The target is a DUF3368 domain-containing protein from Archaea, or possibly one domain of it.

Target sequence: MQVLPDSSTIISLAKTGSLHLLKKTFAEVWITEEVEREVTFWNFSEVKEVKRSIGKWIKTLKVKTMNYREFDGLGPGEKSILSYGKGKNGVLLILDEIEARAVAESERISYTGTIGLIVFAHETRKVSKEEAIDIIKKLARSDFRMTVELYDWALERLK

Starting nanobody, numbered sequentially along the chain: EVQLVESGGGLVQAGGSLRLSCAASGRNLGLYFIGWFRQAPGKERTFVARIRLSNGRTYYADSVKGRFTISRDNAKNTVYLQMNSLKPEDTAIYYCAAVNKFYIVNLYEYWGQGTQVTVSS

The two are predicted to dock like this:
């Protein structure tokens, strides 16, 4: 299974000191050149770990981003990973933005969000319950958008 | 945590119709996709149709589009697959499956036991 996180997932995990979650869960992940540009645009200290991981366990893909009408309003990174995943088997996208998730859903591309990823990592025994809850609480205290419904679901699944 | 029970399978002549039912039980069913899959003898399980229980949005495999209709009855916690214009290639065990919308969509977590559909020529 080839896993492609969106830039917002990578940035949110990096900002909360939780980038290792991706490596622990999948060993390696792929980003498009568009996602790479987005995550490396910033010069904050949190981004340094992301930059060090590119070319190692974060692999970069060359992807021709298609301008399908159903992609209108999505960011370049989102368009690029949706373009890659469209028509492919064995691809998992990590998407948190509602419009991008709706496109993945309609194109029948497998997807999850950052919180779903944390639950999956625990259920596949890659992280402990305590670590999973810690990451979720750090995200809840950050600018990461999390509804009460999503938070409650995650905590119930981790019980 | 979610339990699924299929019913409605049977033997039918080509061109005929059947309606499959998937009775769901569990907590927070409104957060789930429920789908139908089928497995012909010696073949891999393939997607047929799914419905998002929160809003009723439906999705179909190309091979069944226009012939099959997935629907829901939220009061009975039941999902239906109306199969019309049945062909011998529709012969398979039909499985109902469920996944939470927050988890990994298209990696179904809960499965029913299956119900046999046989379409004779």
């Amino acid at each position: 299974m080839q896993v492609l996180p969106d830039s917002s997932t990578i940035i949110s995990l990096a900002k909360t000191g939780s980038l290792h979650l991706l490596k622990k869960t999948f060993a390696e992940v792929w980003i498009t050149e568009e996602v790479e540009r987005e995550v490396t645009f910033w010069n904050f200290s949190e981004v340094k770990e992301v930059k060090r991981s590119i070319g190692k366990w974060i692999k970069t893909l060359k992807v021709k981003t298609m301008n399908y009408r159903e992609f209108d309003g999505l960011g370049p990174g989102e368009k690029s990973i949706l373009s890659y995943g469209k028509g492919k088997n064995g691809v998992l996208l990590i998407l948190d933005e509602i419009e991008a998730r709706a496109v993945a859903e309609s194109e029948r591309i497998s997807y999850t969000g950052t919180i779903g990823l944390i639950v999956f990592a625990h259920e596949t025994r890659k992280v402990s319950k305590e670590e999973a809850i810690d990451i979720i609480k750090k995200l809840a205290r950050s600018d990461f958008r999390m509804t009460v419904e999503l938070y409650d679901w995650a905590l119930e699944r981790l019980k | 945590e979610v339990q699924l029970v299929e019913s409605g399978g049977g033997l039918v002549q080509a061109g005929g119709s059947l309606r499959l039912s998937c009775a769901a039980s569990g907590r927070n069913l409104g957060l789930y996709f429920i789908g139908w899959f089928r497995q012909a003898p010696g073949k891999e399980r393939t997607f047929v149709a799914r419905i998002r229980l929160s809003n009723g949005r439906t999705y179909y495999a190309d091979s069944v589009k226009g012939r099959f209709t997935i629907s829901r009855d939220n009061a009975k916690n039941t999902v239906y697959l109306q199969m019309n214009s049945l062909k011998p290639e529709d012969t398979a065990i039909y499985y109902c499956a469920a996944v939470n919308k927050f988890y990994i969509v298209n990696l179904y977590e809960y499965w029913g036991q299956g119900t046999q559909v046989t379409v004779s020529s």

All structures and binding changes here are computed, not measured: a model predicts each interface and scores it.

The first trial changes the binder's L to F at position 31, in CDR1, where the leucine rests against the target's E149. Predicted binding stays about the same, so the starting design remains the parent sequence. F31 leans on the same glutamate and finds no other partner, which suggests that extra hydrophobic surface has little to offer here.

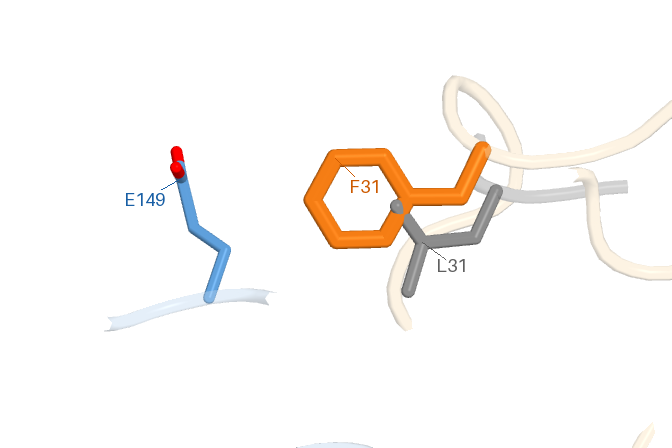
L to F at position 31 beside the target's E149, with the old side chain gray, the new one orange and the target blue. In every panel, a dashed line is a polar contact in that particular model; some don't hold up in repeat predictions, and the text doesn't count them.

Trial 2 substitutes N to S at position 100, a CDR3 residue lying against the target's helical W153. The design ranks level with the parent sequence, and the asparagine stays. S100 keeps the contact and adds a hydrogen bond to W153. Either small polar side chain seems to fit beside this ring.

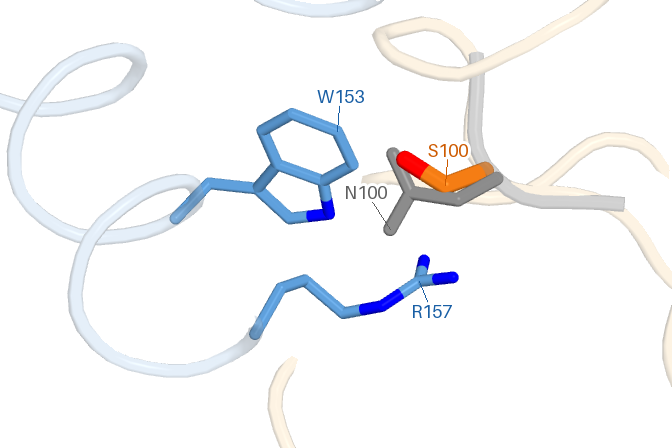
N to S at position 100, with the target's W153 and R157.

Trial 3 makes the substitution V to F at position 105 in CDR3. The valine touches Y111, in a target loop, and the two residues share a backbone hydrogen bond. The variant is predicted to bind much more tightly and becomes the parent sequence. F105 preserves both interactions and also reaches the target's E105, R108 and I109. The ring probably fills space that valine leaves open. This apparently outweighs losses nearby: the binder's K101 gives up its backbone hydrogen bond to the target's R101, and the binder's I104 pulls away from the target's L92 and T112.

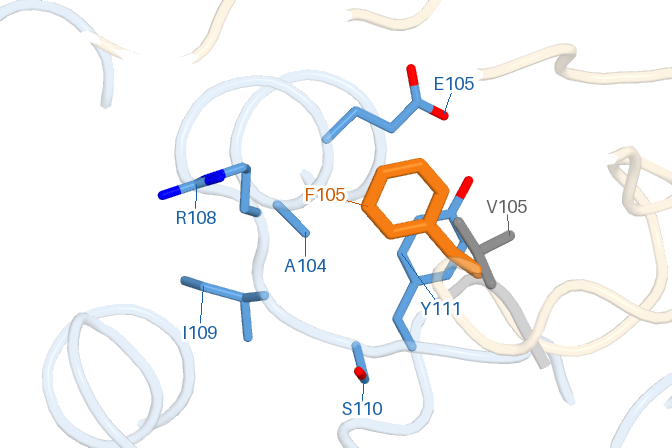
V to F at position 105, among the target's E105, R108, I109 and Y111.

Trial 4 tests L to K at position 31, again replacing the leucine that meets the target's E149. The ranking hardly moves, and the substitution is dropped. K31 keeps the contact and forms a salt bridge with E149. A charge pair may gain little if water solvates both partners about as well when they are apart.

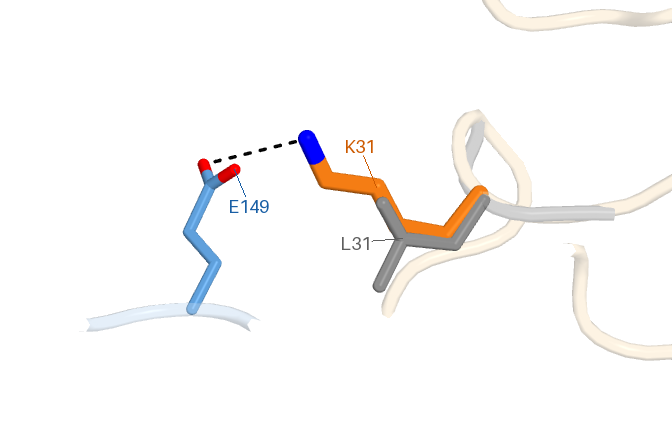
L to K at position 31, next to the target's E149.

Trial 5 changes Y to H at position 103 in CDR3. The tyrosine lies against the target's V119, F120, E123 and W153, and hydrogen-bonds to E123 and, through its backbone, to T112. By the score the two designs are comparable, so the parent sequence stands. H103 loses V119 and F120 but still touches W153, keeps the bonds to T112 and E123, and adds one to the target's R157. Elsewhere, the binder's I104 regains T112 and its L31 leaves E149. The smaller ring seems to trade hydrophobic contact for polar contact about evenly.

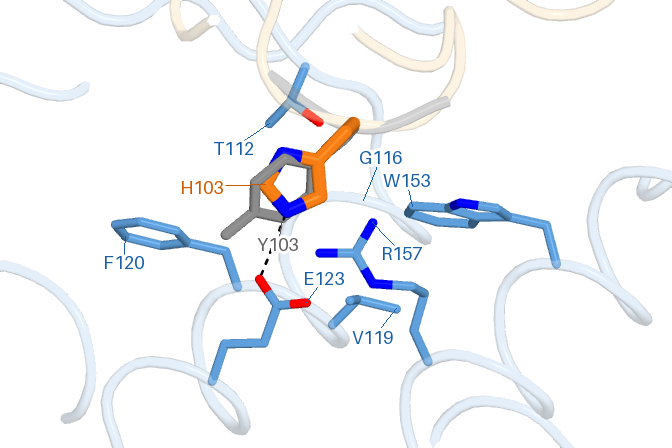
Y to H at position 103, with the target's T112, V119, F120, E123, W153 and R157.

In trial 6 the substitution is N to F at position 106, where the CDR3 asparagine hydrogen-bonds to the backbone of the target's R108. It is predicted to weaken binding greatly and is discarded. F106 sits against R108 without that bond, while the binder's F105 loses R108 and its Y103 no longer nestles against the target's E123. These knock-on losses suggest that the bulky ring unsettles its neighbors in the loop.

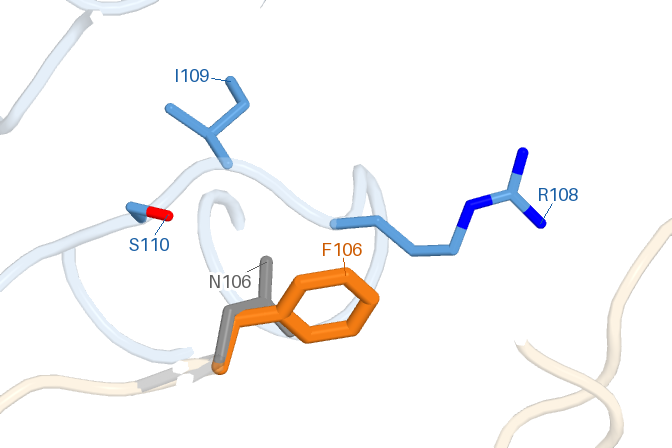
N to F at position 106, alongside the target's R108, I109 and S110.

Trial 7 tries L to E at position 31, whose leucine is still in contact with the target's E149. This design ranks better, and E31 joins F105 in the parent sequence. The glutamate only grazes the target's E149 and W153. The contacts do not explain the gain, especially as an acid near another acid would ordinarily be unfavorable.

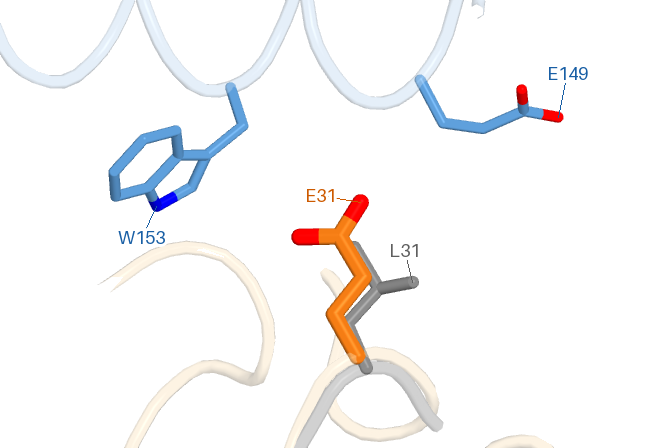
L to E at position 31, near the target's E149 and W153.

Trial 8 substitutes F to Y at position 105. The phenylalanine contacts the target's E105, R108 and Y111 and makes the backbone hydrogen bond with Y111. Predicted binding is much weaker, so F105 stays. Y105 retains its Y111 interactions and its contact with E105 but loses R108. It also hydrogen-bonds to the backbone of the target's E105, while the binder's R50 loses its own bond to that backbone. The added hydroxyl may be displacing an existing partner.

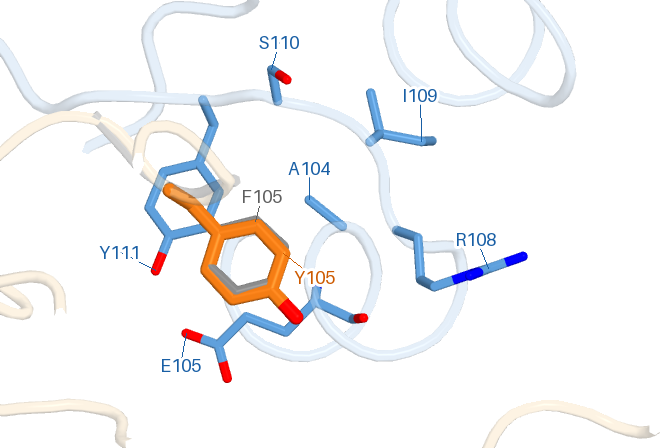
F to Y at position 105, with the target's E105, R108 and Y111.

Trial 9 changes N to G at position 100, removing the side chain that rests on the target's W153. The result is far inferior by the score and is not kept. G100 has no lasting contact with the target, and a new contact between the binder's Y103 and the target's R157 does not compensate. Since serine is tolerated, the site probably needs at least a small side chain, either to meet W153 or to limit the flexibility of CDR3.

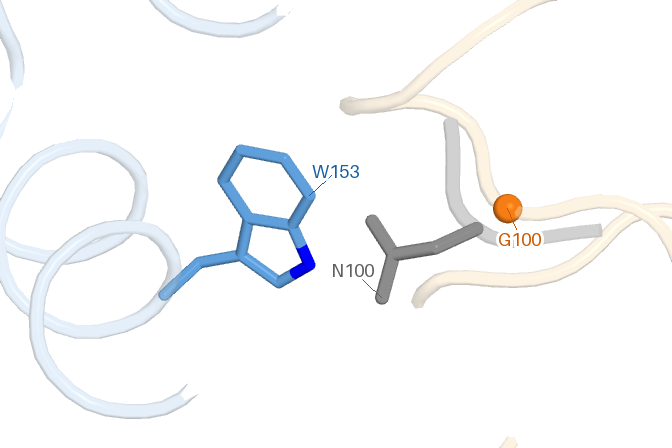
N to G at position 100, beside the target's W153.

Trial 10 reverses a charge in CDR3, K to E at position 101. In the parent sequence this lysine makes no consistent contact with the target. The substitution is predicted to boost binding and is carried forward with E31 and F105. E101 merely brushes the target's R101. Replacing a positive charge with a negative one near an arginine plausibly improves the electrostatics, although no salt bridge appears.

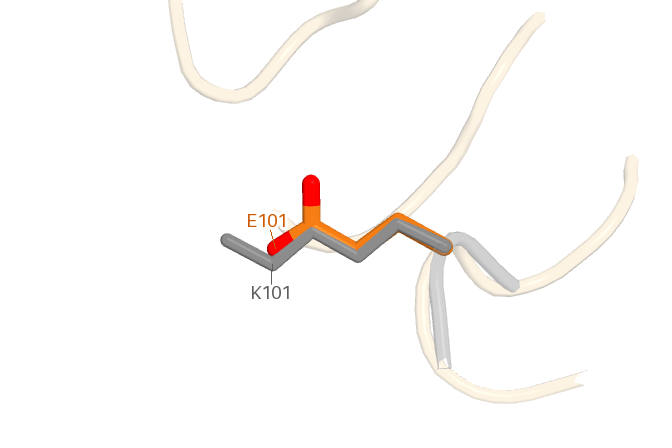
K to E at position 101, with no target residue near enough to be drawn.

Trial 11 tests N to W at position 106. The asparagine touches the target's S110 and hydrogen-bonds to the backbone of its R108. The variant is predicted to bind far more weakly, leaving the parent sequence unchanged. W106 lies against both residues but makes no hydrogen bond. As with phenylalanine, a large aromatic group seems a poor fit against this polar stretch of the target's loop.

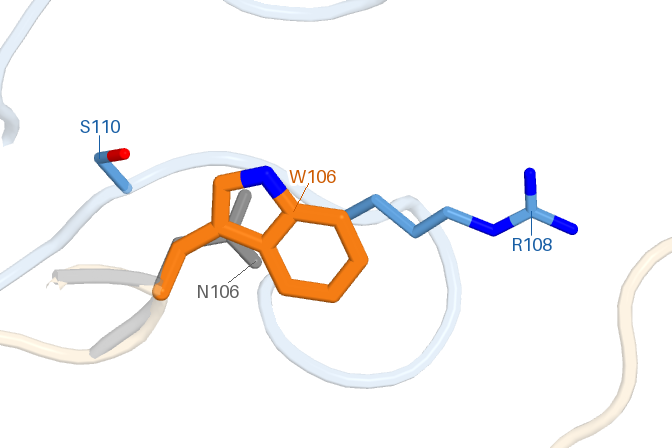
N to W at position 106, with the target's R108 and S110.

Trial 12 makes the substitution Y to V at position 103. Here the tyrosine contacts the target's V119, F120 and W153, with hydrogen bonds to E123 and, from its backbone, to T112. The design ranks much worse, and Y103 is retained. V103 holds on to only W153 and the T112 bond. The binder's I104 picks up the target's L92, while its F105 loses the target's I109. Histidine also gives up V119 and F120 without a penalty, so valine's likely shortcoming is that it offers neither a ring nor a polar group to reach E123.

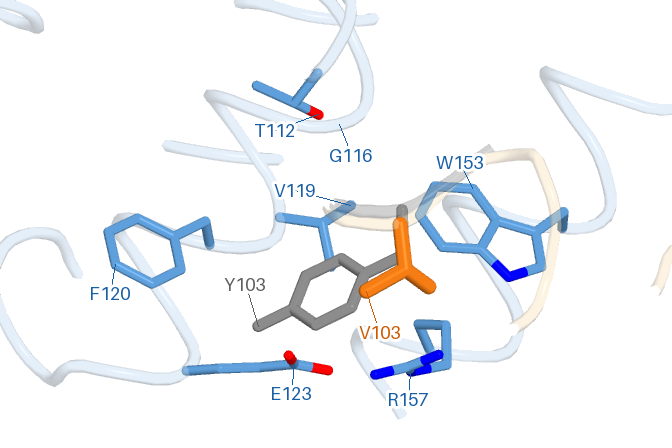
Y to V at position 103, among the target's T112, V119, F120, E123 and W153.

Trial 13 changes N to Y at position 100, the binder residue adjoining the target's W153. This is predicted to diminish binding sharply, and the parent sequence keeps N100. Y100 still touches W153, but the binder's F102 loses the target's E149 and W153, and its N106 loses the target's S110. The large ring probably crowds F102 out of place, so this site appears to have an upper size limit as well as a lower one.

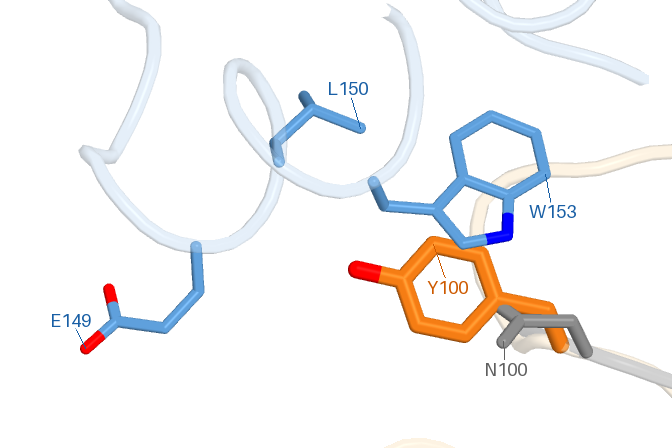
N to Y at position 100, with the target's E149, L150 and W153.

Trial 14 substitutes F to L at position 33 in CDR1, where the ring lies against the target's helical E105. The variant is inferior by the score and is set aside. L33 makes only faint contact with E105. Leucine is likely too short to cover the glutamate's side chain as the ring does.

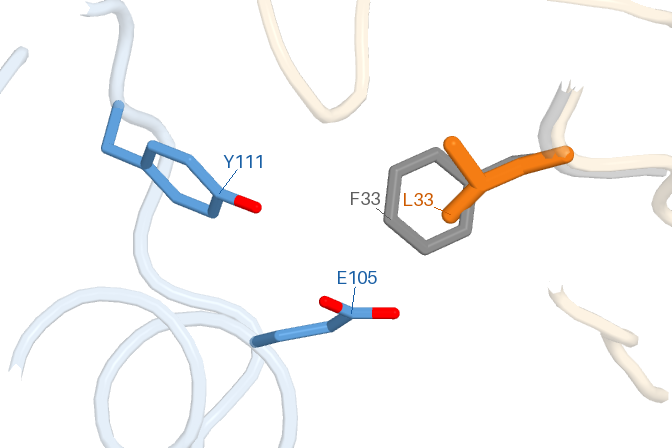
F to L at position 33, near the target's E105 and Y111.

Trial 15 tries N to G at position 106, taking away the side chain that meets the target's S110 and hydrogen-bonds to its R108 backbone. Predicted binding is essentially unchanged, and the asparagine remains. G106 just skims S110 and lacks the bond. That bond therefore looks dispensable, which points to bulk as the trouble with phenylalanine and tryptophan here.

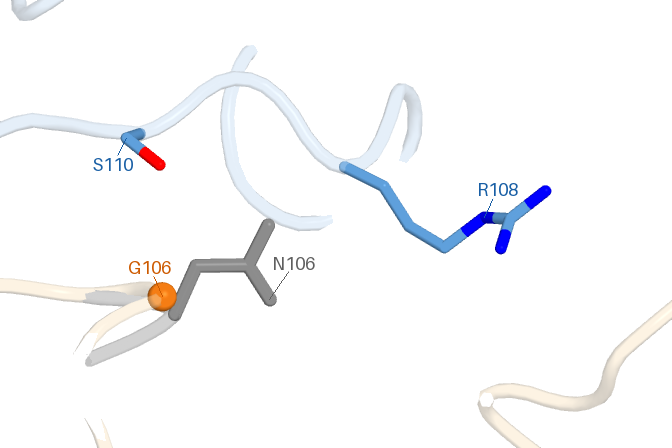
N to G at position 106, beside the target's R108 and S110.

Trial 16 repeats F to Y at position 105, now in a parent sequence carrying E101. The phenylalanine touches the target's E105, R108, I109 and Y111 and shares the backbone bond with Y111. The design ranks worse, though less severely than in trial 8, and is not adopted. Y105 keeps R108 this time but loses I109, and the binder's N106 loses the target's S110. Once again the tyrosine bonds to the target's E105 backbone and the binder's R50 lets go, supporting the idea that they compete.

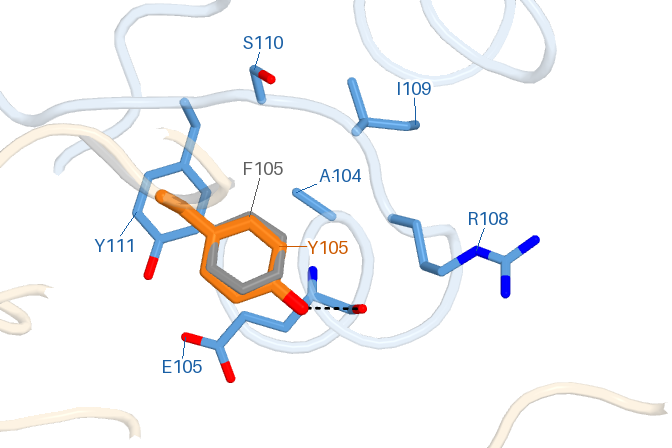
F to Y at position 105, with the target's E105, R108, I109 and Y111.

Trial 17 changes R to I at position 57, a CDR2 residue in glancing contact with the target's A102 and S106. The substitution is predicted to leave binding much as it is, and R57 stays. I57 has no regular partner on the target, and the binder's Y59 loses its hydrogen bond to the target's E105. Position 57 seems too peripheral to contribute much.

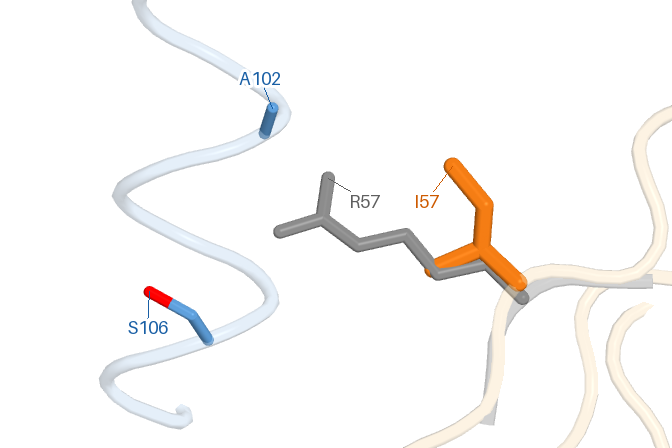
R to I at position 57, near the target's A102 and S106.

The best design is the parent sequence established in trial 10, with L to E at position 31, K to E at position 101 and V to F at position 105. It ranks far better than the starting nanobody, and its interface is predicted with confidence.

Final sequence: EVQLVESGGGLVQAGGSLRLSCAASGRNLGEYFIGWFRQAPGKERTFVARIRLSNGRTYYADSVKGRFTISRDNAKNTVYLQMNSLKPEDTAIYYCAAVNEFYIFNLYEYWGQGTQVTVSS

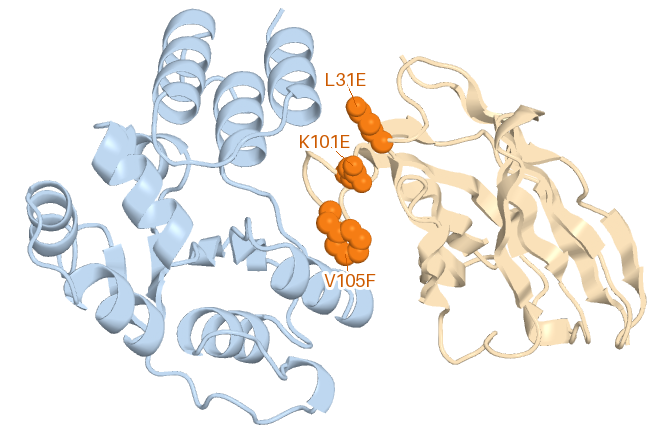
The whole final complex, with the target pale blue, the binder pale orange and the side chains that differ from the start as orange spheres.

The predictions favor a binder whose CDR3 spans the target's R108 to T112 loop and the helical surface around F120 and W153. The binder's F102 covers the target's E149, L150 and W153, its I104 meets F120, and its E109 forms a salt bridge with R157, despite lying close to the like-charged E123. The target's E105 is held by the binder's F33, R50, R52 and Y59, and the framework residue F47 rests on the target's R108. Of these binder residues only F33 is varied, and it ranks above leucine.

At binder position 105, the source of the largest gain, the predictions favor phenylalanine over both the smaller valine and the hydroxyl-bearing tyrosine. Position 103 does best with a ring that can hydrogen-bond to the target's E123, either tyrosine or histidine. Position 100 suits a small polar side chain such as asparagine or serine, and position 106 suits asparagine or glycine. Glutamate is favored at 101, possibly for its charge, and at 31, for reasons the contacts do not reveal. The predictions argue against large aromatics at 100 or 106, glycine at 100 and valine at 103, and against assuming that an added hydrogen bond or salt bridge will improve a design.